Q: The target is a 2'-5' RNA ligase family protein from Microbacterium.

Target sequence: MSERLERRLLLSVDIKSDIAPSSCARDDRRKGEEMKRSAIIVELAHVGALSDLRDLHAQDARLGVPPHITVLFPFVDLEADGLTPSLRSRLARAISGVTPFEYRLTDTRWFGDTVLWLAPDDPEPFRRLTRAVLAEFPGCRPYDGAHDGLMPHATVGDSGSLAALRRAEEQILPALPLCGMVAHAALIVEADPGTWRRAERFALGRADNLNG

Starting minibinder: MSEEEKKLEEEIDEMMDILLKAFQMAKKIYKKYPGLFGVQLMFFTLRRILRELLAAKTLEEALKVLEKHMPMIRENYEKLKKMLESIEGEEAEQ

Predicted starting complex, target first:
């Protein structure tokens, strides 16, 4: 790349905070290997109305991401072979330390007029799951500590017109509260350019595990 | 510099301008609303593209990176612009 173009680019970004990989993502310098991004999510069950609306209105649904609440993104970058046994064991340990919990998505919320999402009435169990994963994987802390203020949420839609999203809100409101049980967290992995797939599910701990 | 290289640099400048603007908008939204998966995904994807662009050794490599990603960048640009305008409009009303 020419010196002028490189200078323009370097003047437009903060190299240390914007461009340098996180400690979780240092593997981009490995020769001959294509690394895949990953995330930890809670998949939401029994949410057919939410799934239908997401198919129409959510960009990540078009990329293969199911109805969910994000626990941690980015997670570690993965080789084409997926999780190593050591990494799998560490993630399984972190997640099994959290007791399964019920959720209720009770309200529609908006970020501006462009993102429609659902709010749980109690976000703390989701934050506890995030903290459990971060305790085992401290290098995966989000950009500038952003996860300290994380608002657990389930996106309904983030594309299309405001009028289309308002109609989606009218359709989802009668279905609230959406209720379910979080018994697993899922690792999702980037597959092809921009698409995502579930690689593995990890069980949360049982209530009687606290006694044993 | 040859006329061919000058034209190539101009094409790269135009696409890089769109990429950089999209990145800065995503960064602003991400800082204000951390935890939006869609915005996080867009921000980190744009950041990865910037890393690929910085790693390009030639004008042809830089063009290849930008052309590969430009359809997705343009789509994200418009969405991010609307999101940022909406957020700034809410702040003015408060």
């Amino acid at each position: 790349m020419s010196e002028r173009l490189e200078r323009r680019l370097l003047l437009s970004v903060d190299i240390k905070s914007d461009i340098a990989p996180s400690s979780c993502a240092r593997d981009d310098r490995r020769k001959g290997e294509e690394m895949k991004r990953s995330a930890i999510i809670v998949e939401l069950a029994h949410v057919g109305a939410l799934s239908d609306l997401r198919d129409l209105h959510a960009q990540d649904a078009r990329l293969g991401v199911p109805p969910h609440i994000t626990v941690l993104f980015p997670f570690v970058d993965l080789e084409a072979d997926g999780l190593t046994p050591s990494l799998r064991s560490r993630l399984a340990r972190a997640i099994s330390g959290v007791t399964p919990f019920e959720y209720r998505l009770t309200d529609t919320r908006w970020f501006g007029d462009t993102v429609l999402w659902l709010a749980p009435d109690d976000p703390e169990p989701f934050r506890r799951l995030t903290r459990a994963v971060l305790a085992e994987f401290p290098g995966c802390r989000p950009y500038d500590g952003a996860h300290d203020g994380l608002m657990p949420h389930a996106t309904v839609g983030d594309s299309g017109s405001l009028a289309a999203l308002r109609r989606a809100e009218e359709q989802i409101l009668p279905a609230l509260p959406l209720c379910g049980m979080v018994a697993h967290a899922a690792l999702i992995v980037e597959a092809d350019p921009g698409t995502w797939r579930r690689a593995e599910r990890f069980a949360l701990g049982r209530a009687d595990n606290l006694n044993g | 510099m040859s006329e061919e290289e000058k034209k190539l640099e101009e094409e790269i400048d135009e696409m890089m301008d769109i990429l950089l603007k999209a990145f800065q908008m995503a960064k602003k939204i991400y800082k204000k609303y951390p935890g939006l998966f869609g915005v996080q995904l867009m921000f980190f994807t744009l950041r990865r593209i910037l890393r690929e662009l910085l790693a390009a050794k030639t004008l042809e490599e830089a063009l290849k990176v930008l052309e590969k990603h430009m359809p997705m960048i343009r789509e994200n640009y418009e969405k991010l612009k609307k999101m940022l305008e909406s957020i700034e409009g809410e702040e003015a009303e408060q």

A: All structures and binding changes here are computed predictions, unconfirmed by measurement.

Q: With that binder as the reference, what does F44E do? In helix 2, F44 rests against target F73 and P74.

A: It is predicted to stabilize the complex and becomes the reference. E44 only grazes those residues and target R37, while binder R48 gains a salt bridge to target D77. An acid may suit this spot because target R37 and binder R48 crowd positive charge nearby.

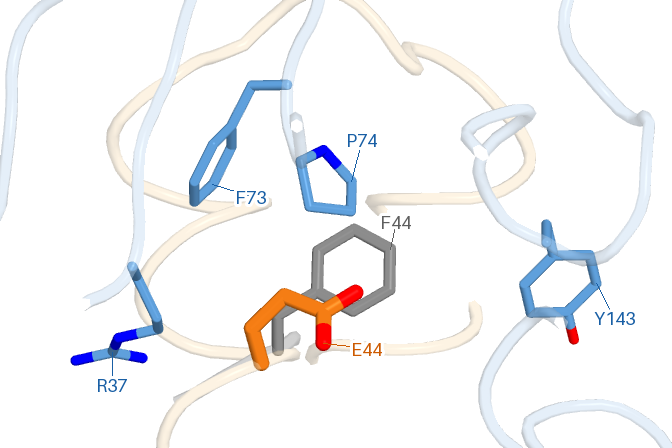
F44E, with the old side chain gray, the new one orange, and target R37, F73, P74 and Y143 blue. Only one of the repeated predictions is pictured each time, with dashes for its possible hydrogen bonds; a bond that most other predictions lack is treated as absent in the text.

Q: What about L41W+E44W? L41 contacts target F73 and W196, and E44 lies near target R37.

A: This mutant ranks lower and is dropped. W44 meets target D27 and R37, but W41 hardly reaches leucine's partners, and binder T45 loses its hydrogen bond to R37. One or both rings may be too bulky.

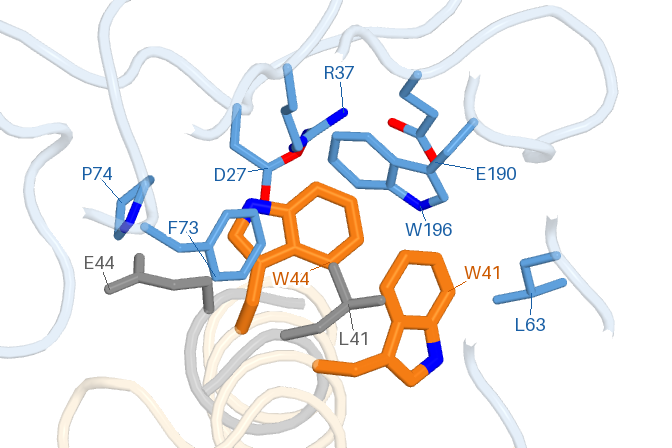
L41W+E44W among target D27, R37, F73 and W196.

Q: And E44K+R51K, where E44 skims target R37 and R51 leans on target P21?

A: The pair is predicted to be damaging, so the reference stays. K51 touches target I19, and K44 puts a positive charge beside R37. Repulsion is plausible, though neither edit is tested alone.

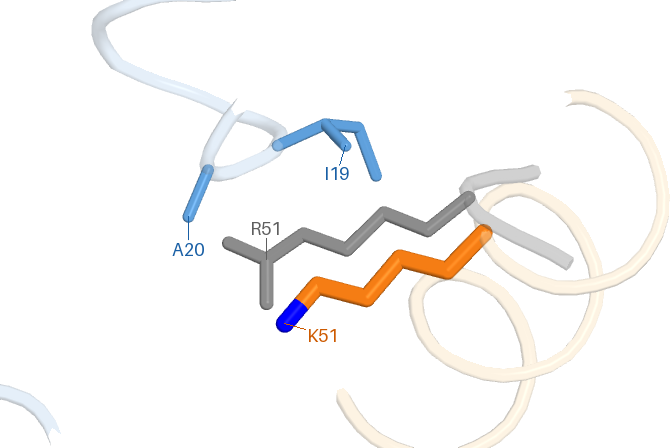
R51K near target I19 and A20, with the old binder laid onto the new pose.

Q: F43 sits against target Y143, and L50 brushes target L9. How does F43M+L50E fare?

A: It ranks lower and is set aside. The binder shifts, with M43 meeting target I19 and E50 hydrogen-bonding to target S12. Losing aromatic packing or placing charge beside a hydrophobic patch could be responsible.

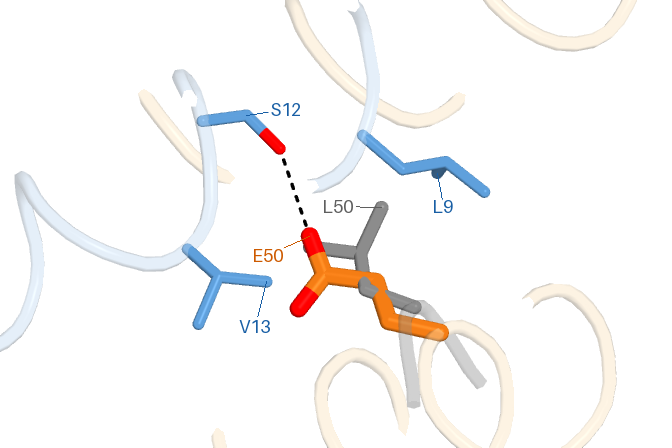
L50E near target L9, S12 and V13, with the old binder laid onto the new pose.

Q: What of E9W+F37M? E9 hydrogen-bonds to target S2, pairs with R4 and touches L5; F37 nestles among target D60, V65, F73, I188 and W196.

A: These edits are predicted to destabilize the complex and are discarded. The mutant cannot be placed reliably, so its contacts are unknown. Removing the well-surrounded F37 ring is one possible cause.

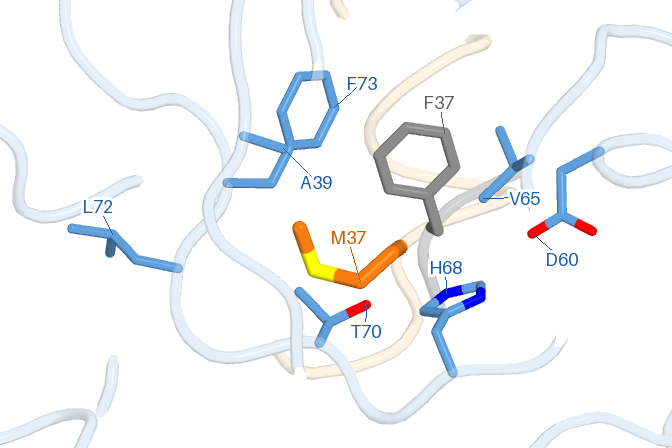
F37M laid onto the earlier pose, near target D60, V65 and F73.

Q: Does L59W matter? In helix 3, L59 lightly contacts target M1, S2 and L5.

A: It is predicted to be tolerated, leaving the reference unchanged. W59 settles against L5 while binder E9 and I12 lose their contact with it, apparently an even trade.

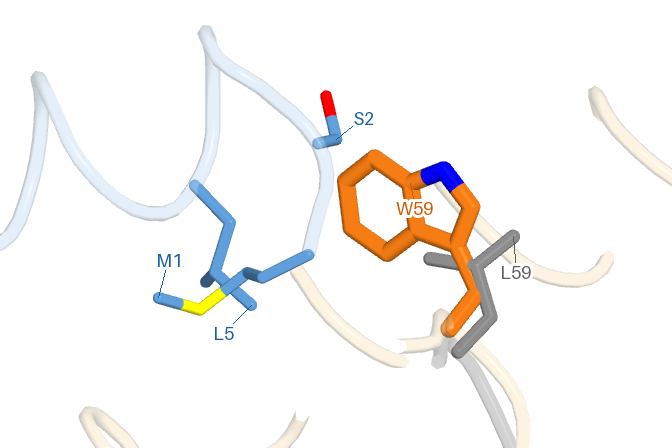
L59W beside target M1, S2 and L5.

Q: How about K31L+L50V? K31 lies against target Y143, and L50 just reaches target L9.

A: The mutant ranks about level and is not kept. L31 still meets Y143, suggesting that lysine's hydrocarbon stem supplies that contact. V50 maintains a hydrophobic surface against target L9 and I19.

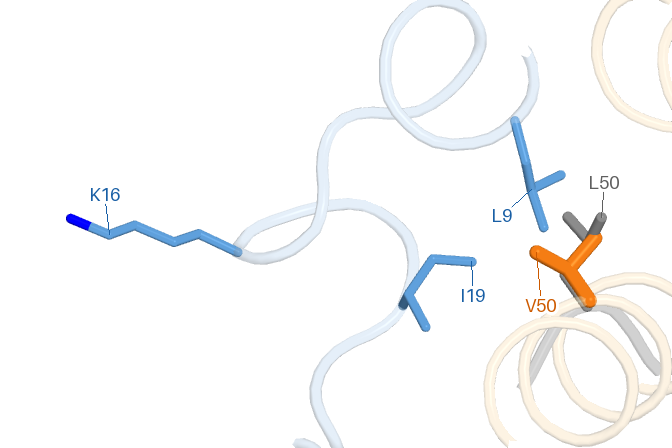
L50V with target L9, K16 and I19.

Q: G89, in helix 3, has no consistent target partner. What happens with G89R?

A: The edit is predicted to be advantageous and joins the reference. R89 forms a salt bridge with target D113, probably helping by reaching a charge that glycine cannot.

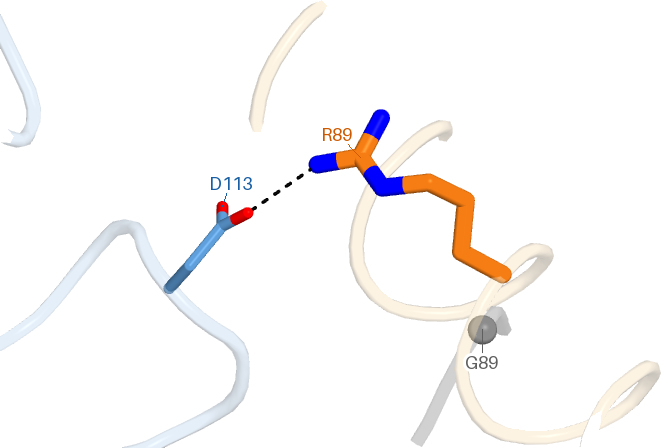
G89R and target D113.

Q: What does E9H+Q40D do? E9 engages target S2, R4 and L5, while Q40 touches target F73 and hydrogen-bonds to its backbone.

A: It ranks higher, and both edits carry forward. H9 only grazes S2, and D40 touches F73 without the hydrogen bond. Binder G35 regains a backbone bond to target H153, but the contacts do not clearly explain the gain.

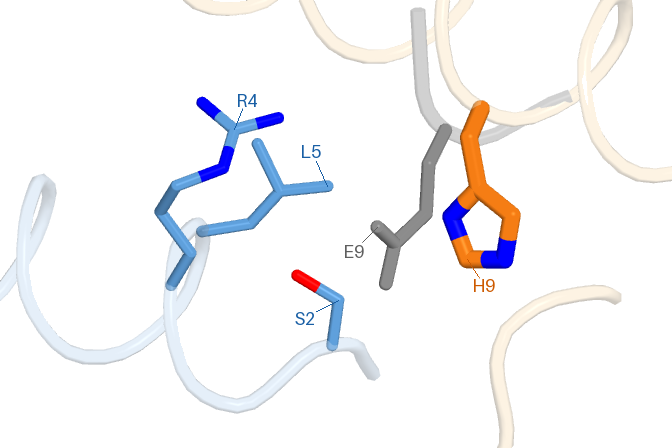
E9H beside target S2, R4 and L5.

Q: And T45Y, replacing a threonine that hydrogen-bonds to target R37?

A: It is predicted to be severely damaging, so T45 stays. Y45 scarcely contacts R37, and the salt bridge from binder R48 to target D77 disappears. A small polar side chain seems to fit here where a large ring does not.

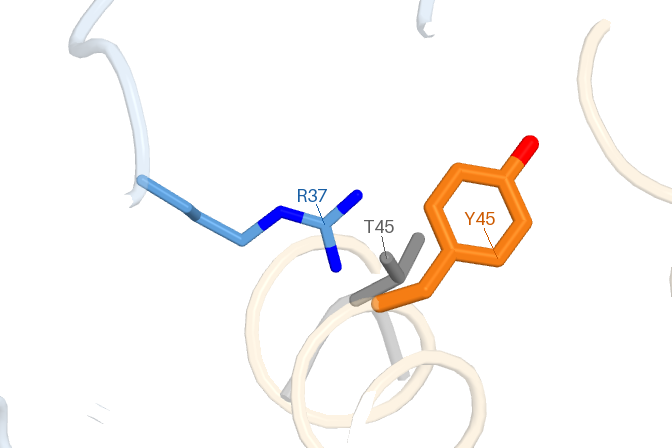
T45Y and target R37.

Q: L41 lies against target F73 and W196. What about L41R?

A: This mutant ranks far lower and is rejected. R41 leaves those rings for faint contact with target Q59 and L63, and binder F37 loses target I188. A charged group is probably a poor substitute for leucine on this aromatic surface.

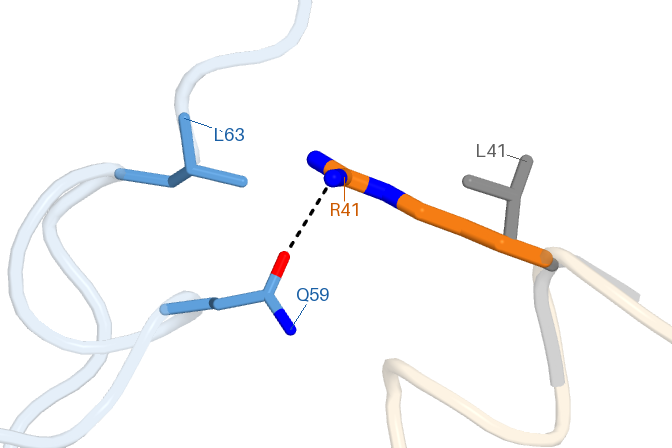
L41R near target Q59 and L63, with the old binder laid onto the new pose.

Q: In helix 1, K27 touches target Y143 and forms a salt bridge with target D18. How does K27D compare?

A: Reversing the charge is predicted to destabilize the complex, and K27 remains. D27 sits close to D18, so attraction likely turns into repulsion. Binder Q24 also loses its hydrogen bond to the backbone of target S12.

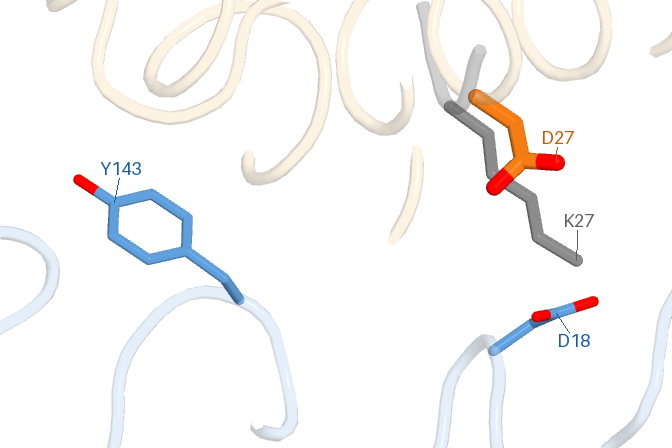
K27D with target D18 and Y143.

Q: What about T58I, at a loop residue that only brushes target M1?

A: It ranks lower and is left out. I58 contacts M1 just as lightly. Elsewhere, binder F37 loses target I188 and binder E44 loses target P74, but the local contacts offer no explanation.

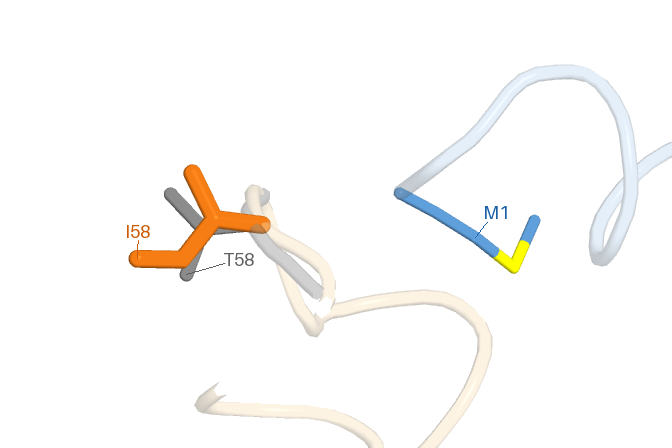
T58I beside target M1.

Q: How does H9E+L36I+G38A+K57E fare? H9 and K57 skim target S2 and M1 respectively, L36 contacts target F111 and H153, and G38 has no regular partner.

A: Together they are predicted to be advantageous, giving a new reference. E9 recovers target S2, R4 and L5, I36 keeps F111, A38 meets target Q59, and E57 bonds backbone to backbone with M1. Alanine may also steady helix 2, but no single edit can take the credit.

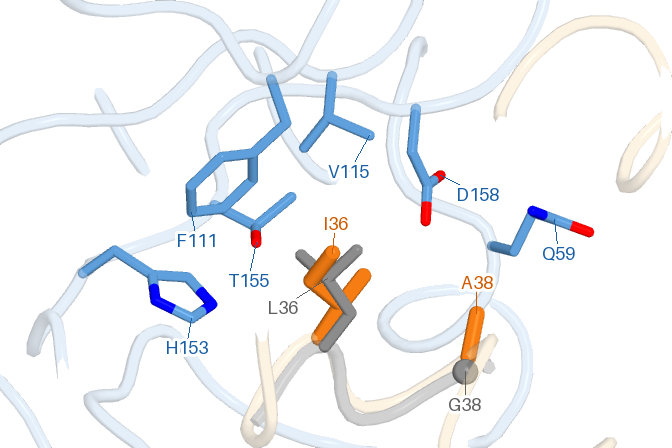
L36I+G38A among target Q59, F111 and H153.

Q: Loop residue Y33 rests on target F111 and M151. What does Y33R do?

A: The predicted effect is damaging, so tyrosine stays. R33 keeps F111 but loses M151, and binder F37 loses target V65 and I188. An aromatic ring probably covers this nonpolar surface better.

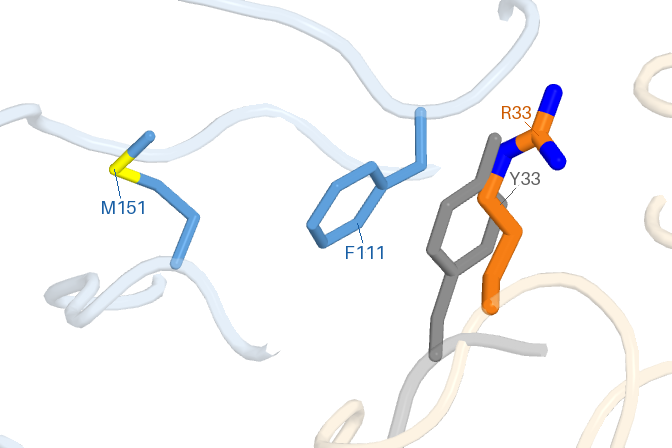
Y33R with target F111 and M151.

Q: And D13E, where D13 forms salt bridges with target R4 and R8?

A: The longer acid is predicted to be tolerated, though it is not adopted. E13 keeps both bridges and adds packing against target L5 and R8, suggesting that charge matters more than length here.

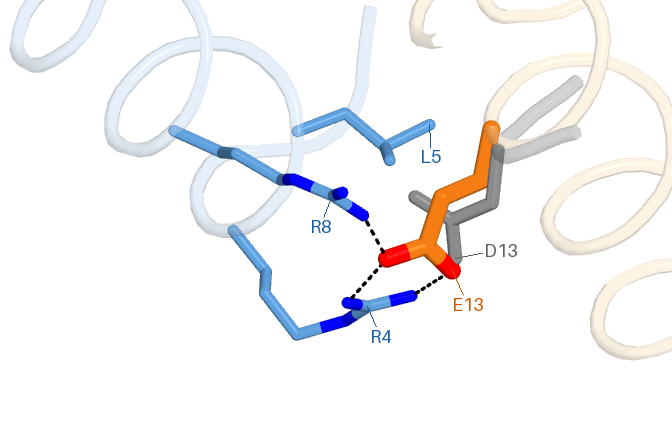
D13E beside target R4, L5 and R8.

Q: What about E9L+I36T+K82Q+R89T? On the target, E9 engages S2, R4 and L5, I36 touches F111, K82 touches T114, and R89 pairs with D113.

A: The ranking is essentially unchanged, and the reference stands. L9 in the binder only grazes target R4, and T89 loses the salt bridge, while Q82 keeps T114 and T36 hydrogen-bonds to target H153. That bond might offset the losses, but the effects cannot be separated.

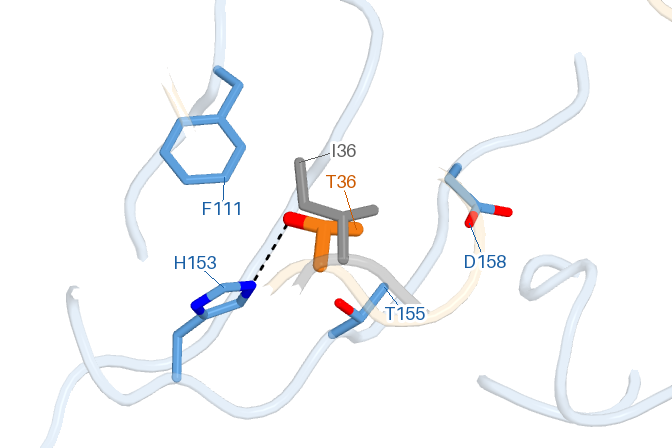
I36T among target F111, H153, T155 and D158.

Q: Which design is best overall?

A: The one carrying L36I+G38A+Q40D+F44E+K57E+G89R, with position 9 back at glutamate. It ranks far higher than the start, and its interface is predicted with confidence.

Final sequence: MSEEEKKLEEEIDEMMDILLKAFQMAKKIYKKYPGIFAVDLMFETLRRILRELLAAETLEEALKVLEKHMPMIRENYEKLKKMLESIEREEAEQ

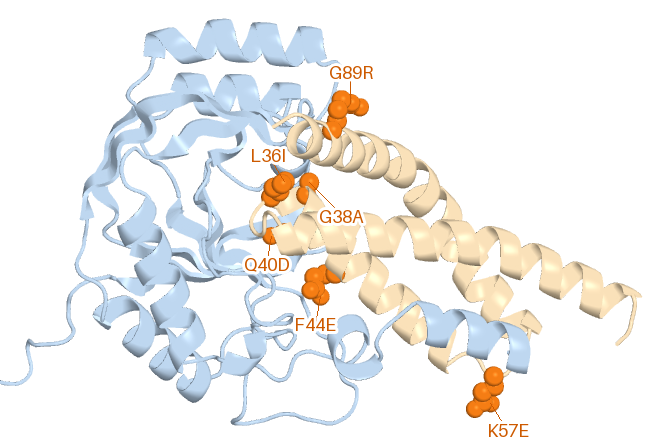
The final complex, with the target pale blue, the binder pale orange, and side chains that differ from the start as orange spheres.

Q: What does this target want from a binder?

A: The predictions favor a hydrophobic center, with binder F37 and L41 against target F73 and W196, flanked by binder Y33 on target F111 and M151. Near target R37, they favor an acid at 44 and a small hydrogen-bonding side chain at 45. Position 50 accepts leucine or valine.

Around these, the models prefer complementary charges: an acid at 13 for target R4 and R8, lysine at 27 for target D18, and arginine at 89 for target D113. Positions 9 and 36 appear more flexible, though they change only alongside other edits. The predictions argue against arginine at 33, an acid at 27, isoleucine at 58 and, most strongly, arginine at 41 or a bulky tyrosine at 45.